Side-chain changes in an antibody Fv designed against Docking protein 2

The site considered here, on the IRS-type PTB domain of human Docking protein 2, mixes arginine and lysine side chains with hydrophobic residues and an accessible stretch of strand backbone. A binder must cover the nonpolar surface while compensating for the water it strips from charged and polar groups.

Target sequence: PHKEFAVTMRPTEASERCHLRGSYTLRAGESALELWGGPEPGTQLYDWPYRFLRRFGRDKVTFSFEAGRRCVSGEGNFEFETRQGNEIFLALEEAISAQKNAAPAT

Starting Fv: VH: EVQLVESGAEVKKPGSSVKVSCKASGDTFEDYAYSWVRQAPGQGLEWMGGIDLEFGTTNYAQKFQGRVTITADESTSTAYMELSSLRSEDTAVYYCARLESSLITSGYLSYWMAVWGQGTTVTVSS VL: QSALTQPASVSGSLGQSVTISCTGSSSDVGRYLIASWYQQHPGKAPNLMIYDTTRASGVSNRFSGSKSGNTASLTISGLQAEDEADYYCSSTTRSDVIVFGGGTKLTVL

Folding the sequences together gives this model.
């Protein structure tokens, strides 16, 4: 599965607060979900550490997650238009599973 | 190290209400979730509901929906549980617990009760 | 009964091992059961022993957790008299409701 996905931001209270509109690249990193955009080369706009997310999910035309208050974006629901929701979900499952299998810091 | 100190024992009449407090010591009260679990004499543990201050959510077990209200006061680091329309079967020890959580691969939080209060005995009798 | 099924009682002799099972009976607990385990002595508050398969801080390595499908298991090795207690499993449903099993009384013979 791909780790980078072209997505379009759907308006939510949280996305409007962050002034996020239009198209972006969503990337499933090792410890965080990342939003990339801007001209070439792309600029990382946000990251959402998995430990600070409450929930994530998808349907046929969307992917979404709920960020907690400790995220740089502030709390709230972020929704994206995409037909790759299943692939994004699987990428997050894989990243979260890999993170839990790593030895904890001491 | 966090400790949860609950309010003292209560004796109540049927039909009345009780409000139990749970004061958290230590920092970062608002970074956690808190639950109420009760245990009637000789019975098992029964989750009543909880409040997640990190995400701003409140959830109740269906059995208690409409009778229980769980709130928190961040300025005093205190969670509250109010149970109304008391009956004799509400006689129990009421525990508060501070929860920790982890996002699991199914896409939702799994909680566990890392720290427990000492329990508040509520007796409902006429 | 609860959404999580535990045996009502188990017993074992000093120095032996016992295993307590916890089985989800609802699709609401997800594809695989993620459980936590609590020990409760009479008159005392419950105490966290295991979350998922991780031992809580300060808990003896005689306690271990495992899982397979919709079943979680708590194993106590090298049984000691102080292990005699009630043991509860708990899990979170997809609707953010927490459930407990009915509890298991462990008797050390």
């Amino acid at each position: 599965p791909h780790k980078e996905f072209a997505v379009t931001m759907r308006p939510t209270e949280a996305s409007e607060r962050c002034h996020l509109r239009g198209s972006y690249t969503l990337r499933a990193g090792e410890s965080a979900l990342e939003l990339w955009g801007g001209p070439e080369p792309g600029t990382q706009l946000y990251d959402w550490p998995y430990r600070f997310l409450r929930r994530f999910g998808r349907d046929k035309v969307t992917f979404s997650f709920e960020a907690g208050r400790r995220c740089v974006s502030g709390e709230g629901n972020f929704e994206f238009e995409t037909r790759q929701g299943n692939e994004i979900f699987l990428a997050l499952e894989e990243a979260i599973s890999a993170q839990k299998n790593a030895a904890p810091a001491t | 190290e966090v400790q949860l100190v609950e309010s003292g024992a209560e004796v109540k009449k049927p039909g009345s209400s009780v409000k139990v407090s749970c004061k958290a010591s230590g920092d970062t009260f608002e970074d956690y979730a808190y639950s109420w679990v009760r245990q009637a004499p000789g019975q098992g543990l029964e989750w009543m509901g909880g409040i997640d201050l990190e995400f701003g959510t409140t959830n109740y077990a269906q059995k208690f929906q409409g009778r229980v209200t769980i709130t928190a006061d961040e300025s005093t680091s205190t969670a509250y549980m109010e149970l109304s329309s008391l009956r004799s079967e509400d006689t129990a020890v009421y525990y508060c617990a501070r929860l920790e959580s982890s996002l699991i691969t199914s896409g939702y939080l799994s909680y566990w009760m890392a720290v427990w209060g000492q329990g508040t005995t509520v007796t409902v009798s006429s | 009964q609860s959404a999580l099924t535990q045996p009502a009682s188990v017993s074992g002799s000093l120095g032996q091992s016992v295993t307590i099972s916890c089985t989800g009976s609802s699709s609401d607990v997800g594809r695989y059961l993620i459980a936590s385990w609590y020990q409760q002595h009479p008159g005392k508050a419950p105490n966290l022993m295991i979350y998922d398969t991780t031992r809580a801080s300060g808990v003896s390595n005689r306690f271990s957790g495992s899982k397979s499908g919709n079943t979680a298991s708590l194993t106590i090795s090298g049984l000691q008299a102080e292990d005699e207690a009630d043991y509860y499993c708990s899990s979170t449903t997809r609707s953010d409701v927490i459930v407990f099993g009915g509890g298991t009384k462990l008797t050390v013979l």

HC and LC denote the binder's heavy and light chains, each numbered sequentially rather than by an antibody scheme. Each candidate is built on and compared with the baseline, the best design so far. All structures and changes in binding are computed, not measured.

(1) HC I104Q/G107W alters CDR-H3, where Ile104 only grazes target Phe56 and Lys100, and Gly107 forms a backbone-to-backbone hydrogen bond with target Phe56. The predicted change in binding is a large decrease. No reliable pose emerges, so new contacts cannot be assigned. Tryptophan may crowd the backbone pairing, but its effect cannot be separated from that of the glutamine.

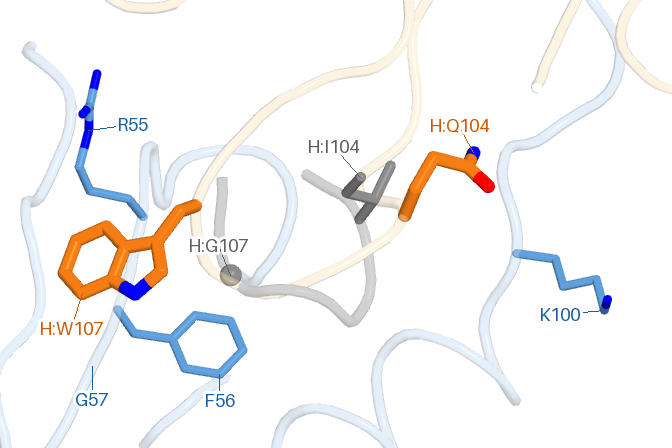
HC I104Q/G107W near target Arg55, Phe56, Gly57 and Lys100, with old side chains gray, new ones orange and target residues blue. Throughout, dashed lines are the polar contacts of just the one model drawn; only those that persist from model to model count as bonds in the text.

(2) HC E54R/F55T alters CDR-H2. Glu54 forms a salt bridge with target Arg70, while Phe55 rests against target Leu53, Arg54, Ala67 and Gly68. The pair makes predicted binding much weaker. The complex cannot be modelled with confidence. Reversing a charge beside an arginine and removing an aromatic ring are both plausible causes.

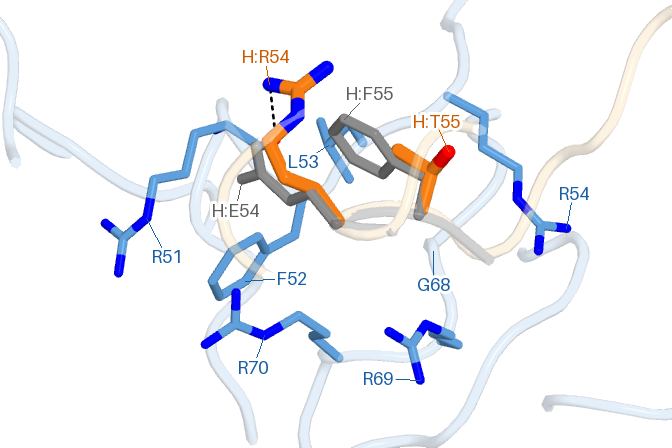
HC E54R/F55T near target Leu53, Arg54, Gly68 and Arg70, with the old binder overlaid on the new pose.

(3) HC T105Y/G107M replaces a threonine lying against target Glu93 and Ile96, along with the glycine paired to target Phe56. If the binder takes on these changes, its engagement is expected to be impaired. Its placement becomes uncertain. Both side chains grow, which suggests limited room between the target's helix and strand.

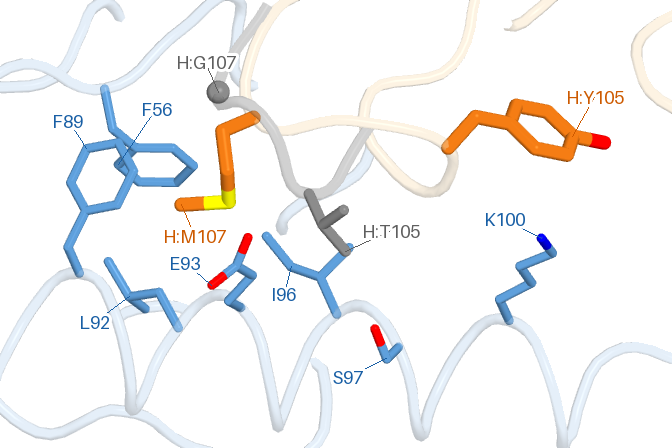
HC T105Y/G107M with target Phe56, Phe89, Glu93 and Ile96.

(4) HC S102T adds a methyl group to a CDR-H3 serine that hydrogen-bonds to target Lys100. The computed effect on binding is a slight decrease. Thr102 merely brushes the lysine, perhaps because branching turns its hydroxyl away. Target Arg69 also switches partners: its backbone hydrogen bond moves from HC Glu30 to HC Leu53, and its salt bridge from HC Asp31 to HC Glu74.

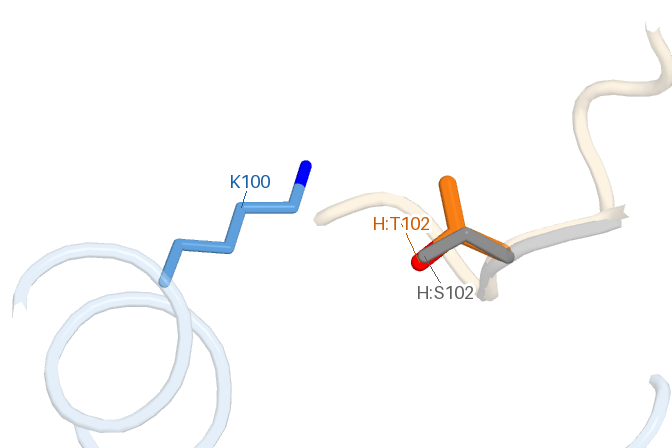
HC S102T beside target Lys100.

(5) HC I104V/L109Y shortens the isoleucine that skims target Phe56 and Lys100, and puts a ring in place of the CDR-H3 leucine lying along target Arg54. These changes make modelled binding much weaker. With no dependable pose, contacts offer no explanation, and neither change can be singled out.

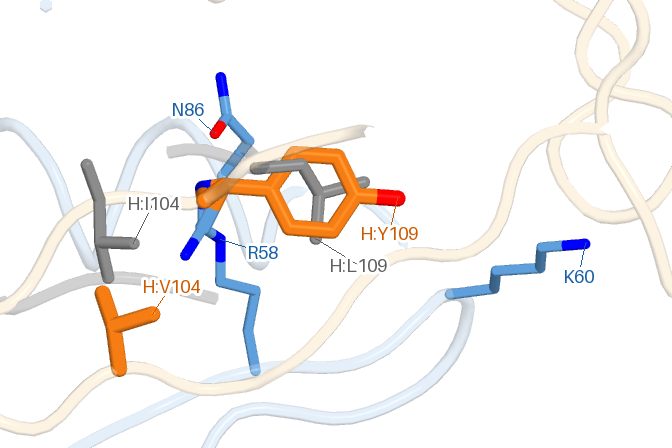
HC I104V/L109Y with target Arg58, Lys60 and Asn86, the old binder superimposed on the new pose.

(6) HC E30Q/L103T spans two loops. Glu30, in CDR-H1, touches target Arg69 and bonds to it through the backbone. Leu103 nestles against target Leu53, Phe56 and Ile96 and makes a backbone hydrogen bond to target Lys100. With these changes, engagement is predicted to be severely impaired, and the starting design remains the baseline. No trustworthy pose is found. A small polar threonine probably covers the hydrophobic cluster poorly, although the lost negative charge may also matter.

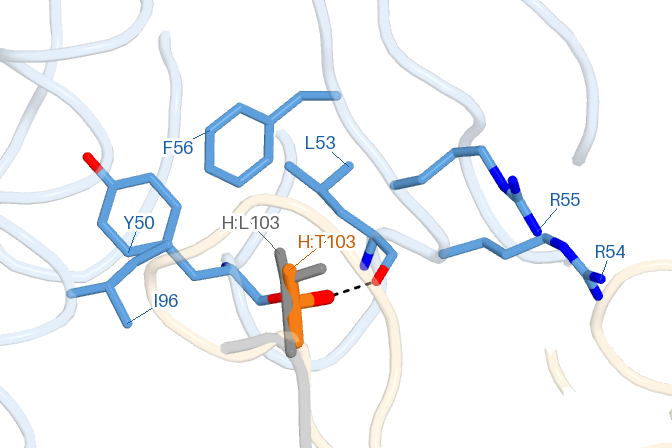
HC L103T among target Tyr50, Leu53, Phe56 and Ile96.

(7) HC S102E/T105S changes the serine bonded to target Lys100 and the threonine against target Glu93 and Ile96. The predicted change in binding is an increase, and this candidate becomes the baseline. Glu102 forms a salt bridge with target Lys100, while Ser105 retains only the Glu93 contact. LC Asp52 also bridges to that lysine, though the like-charged LC Lys67 now sits close by. Charge pairing is a likely source of the gain, but the smaller serine may contribute.

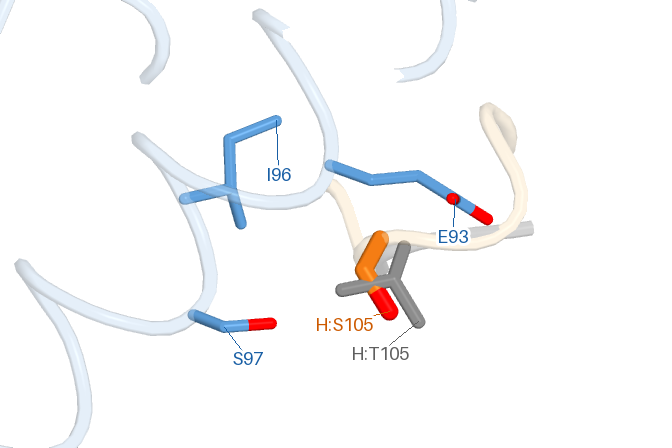
HC T105S beside target Glu93, Ile96 and Ser97.

(8) HC D31E/L109Q lengthens a CDR-H1 aspartate that touches and salt-bridges target Arg70. It also replaces Leu109, which in this baseline both lies against target Arg54 and pairs with its backbone. The changes leave predicted binding about the same and are not kept. Glu31 preserves the aspartate's contacts. Gln109 stays against target Arg54 but trades the backbone pairing for a hydrogen bond to the backbone of target Leu53, possibly an even exchange.

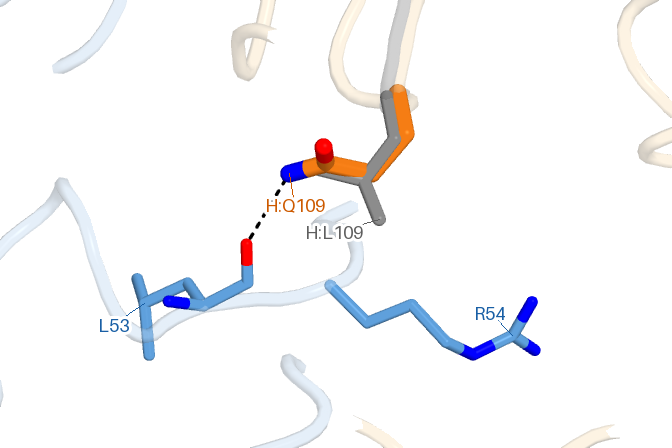
HC L109Q with target Leu53 and Arg54.

(9) HC I104S/L109Y replaces the isoleucine, now in faint contact with target Phe56 and Ile96, and the leucine paired with target Arg54. If the binder adopts both, its engagement is expected to be greatly impaired. Ser104 remains marginal and Tyr109 keeps the leucine's contacts, so local interactions do not explain the loss. Among wider shifts, LC Asp52 loses target Lys100, HC Phe55 exchanges target Phe52 for Glu66, and HC Asp52 gains a salt bridge to target Arg54. As in candidate 5, the tyrosine, the loss of isoleucine or both could be responsible.

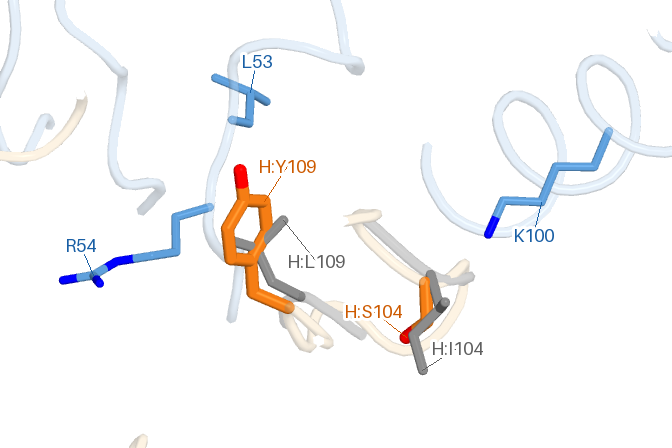
HC I104S/L109Y with target Leu53, Arg54 and Lys100.

(10) HC D31L/E54D changes two acidic residues that each form a salt bridge with target Arg70. The computed effect on binding is an increase, and both changes enter the baseline. Leu31 lies against that arginine without pairing its charge. Asp54 keeps its salt bridge and adds a backbone hydrogen bond to target Arg69. The shorter acid may draw CDR-H2 closer to the target loop, though this comparison alone cannot apportion the gain.

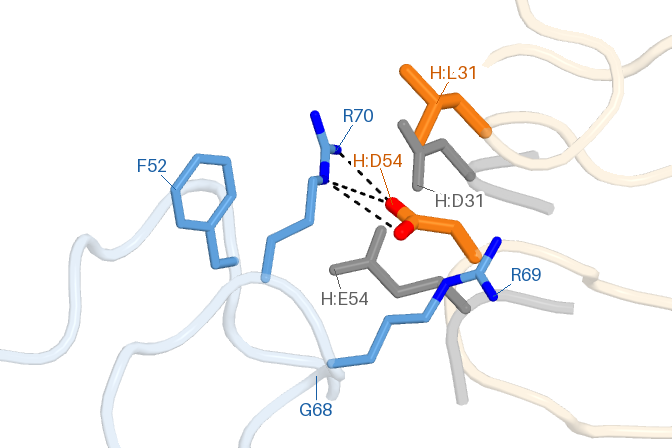
HC D31L/E54D near target Phe52, Gly68, Arg69 and Arg70.

(11) HC L109I/LC V97R replaces the leucine that flanks and pairs with target Arg54, and a CDR-L3 valine with no persistent target contact. The pair probably makes predicted binding weaker and is set aside. HC Ile109 keeps both interactions, and LC Arg97 finds no steady partner. HC Asp54 gains hydrogen bonds to target Arg69 as HC Glu30 loses its own, while HC Thr57 and LC Arg94 lose contact with target Arg54 and Arg55, respectively. These scattered shifts identify no clear cause.

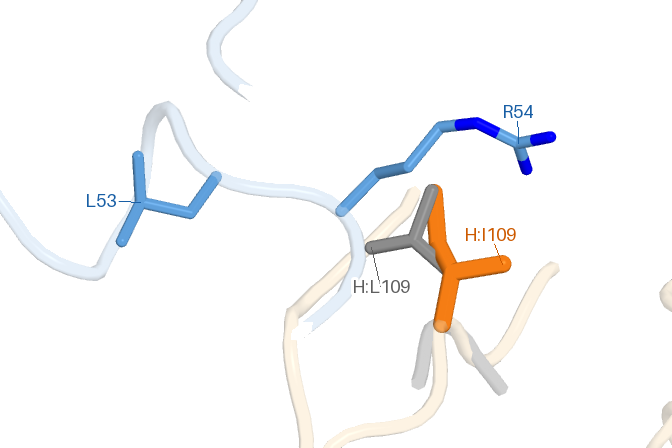
HC L109I beside target Leu53 and Arg54.

(12) HC S105L/G107I puts aliphatic side chains in place of the serine touching target Glu93 and the glycine paired with target Phe56. With both in place, engagement is predicted to be severely impaired. No credible pose results. Together with candidates 1 and 3, this suggests that this stretch of CDR-H3 needs small residues, although Gly107 is never changed alone.

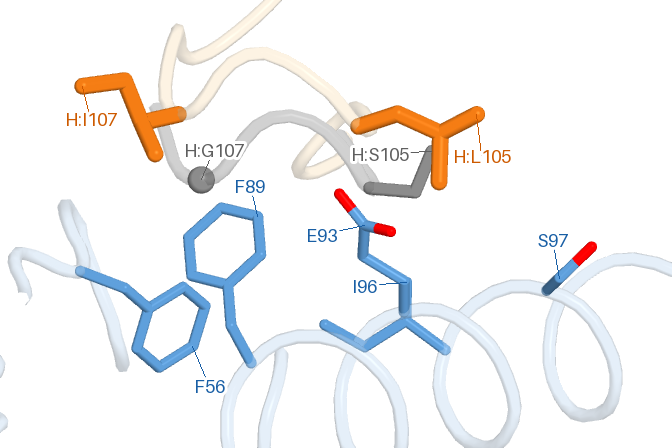
HC S105L/G107I with target Phe56, Phe89, Glu93, Ile96 and Ser97.

(13) HC L31D restores aspartate where leucine rests on target Arg70. The predicted change in binding is essentially none, and the baseline keeps Leu31. Asp31 forms salt bridges with target Arg69 and Arg70, whose benefit may be offset by the cost of dehydrating the charges. Because either residue serves about equally here, HC E54D probably accounts for the gain in candidate 10.

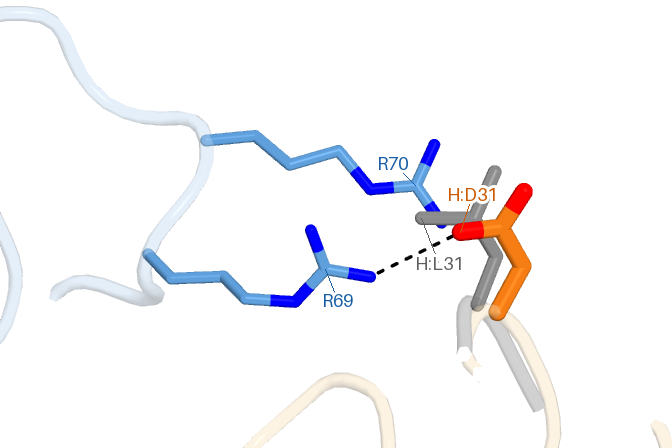
HC L31D with target Arg69 and Arg70.

(14) HC L109R introduces a positive charge at the leucine that lies along target Arg54 and pairs with its backbone. The change makes predicted binding stronger and is carried forward. Arg109 still lies along that arginine, but in place of the backbone pairing it hydrogen-bonds to the backbone of target Arg51 and Leu53. Its reach and multiple donors plausibly outweigh repulsion from the basic surroundings, whereas the shorter glutamine of candidate 8 bonds only to target Leu53.

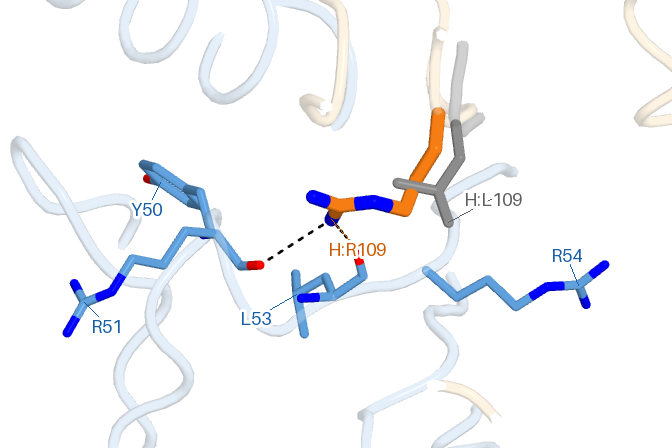
HC L109R with target Tyr50, Arg51, Leu53 and Arg54.

Candidate 14 is the best design overall. It carries HC D31L/E54D/S102E/T105S/L109R with an unchanged LC, has a confidently modelled interface, and is predicted to bind far better than the starting design.

Final Fv: VH: EVQLVESGAEVKKPGSSVKVSCKASGDTFELYAYSWVRQAPGQGLEWMGGIDLDFGTTNYAQKFQGRVTITADESTSTAYMELSSLRSEDTAVYYCARLESELISSGYRSYWMAVWGQGTTVTVSS VL: QSALTQPASVSGSLGQSVTISCTGSSSDVGRYLIASWYQQHPGKAPNLMIYDTTRASGVSNRFSGSKSGNTASLTISGLQAEDEADYYCSSTTRSDVIVFGGGTKLTVL

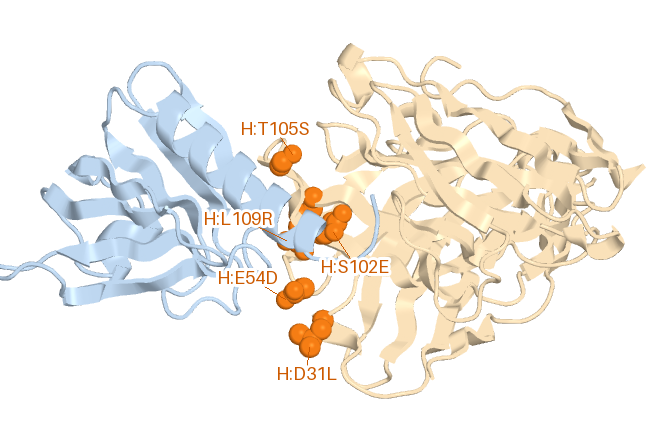
The final complex, with the target pale blue, the binder pale orange and side chains that differ from the start as orange spheres.

For this target, the predictions favor acidic residues around a hydrophobic center. HC Asp54 pairs with target Arg70, HC Glu102 and LC Asp52 with target Lys100, and LC Asp96 with target Arg54 and Arg55. The aromatic HC Phe55 covers target Phe52 and Leu53, and the aliphatic HC Leu103 meets target Tyr50, Leu53, Phe56 and Ile96. The target's backbone is engaged by glycine at HC 107 and a long arginine donor at HC 109. A small serine suits HC 105, while HC 31 accepts leucine or aspartate.

The predictions disfavor bulk at HC 105 and 107, threonine at HC 55 or 103, a positive charge at HC 54, and replacement of HC Ile104 combined with tyrosine at HC 109. These cautions come from paired changes, so they apply more firmly to the combinations tried than to any one residue.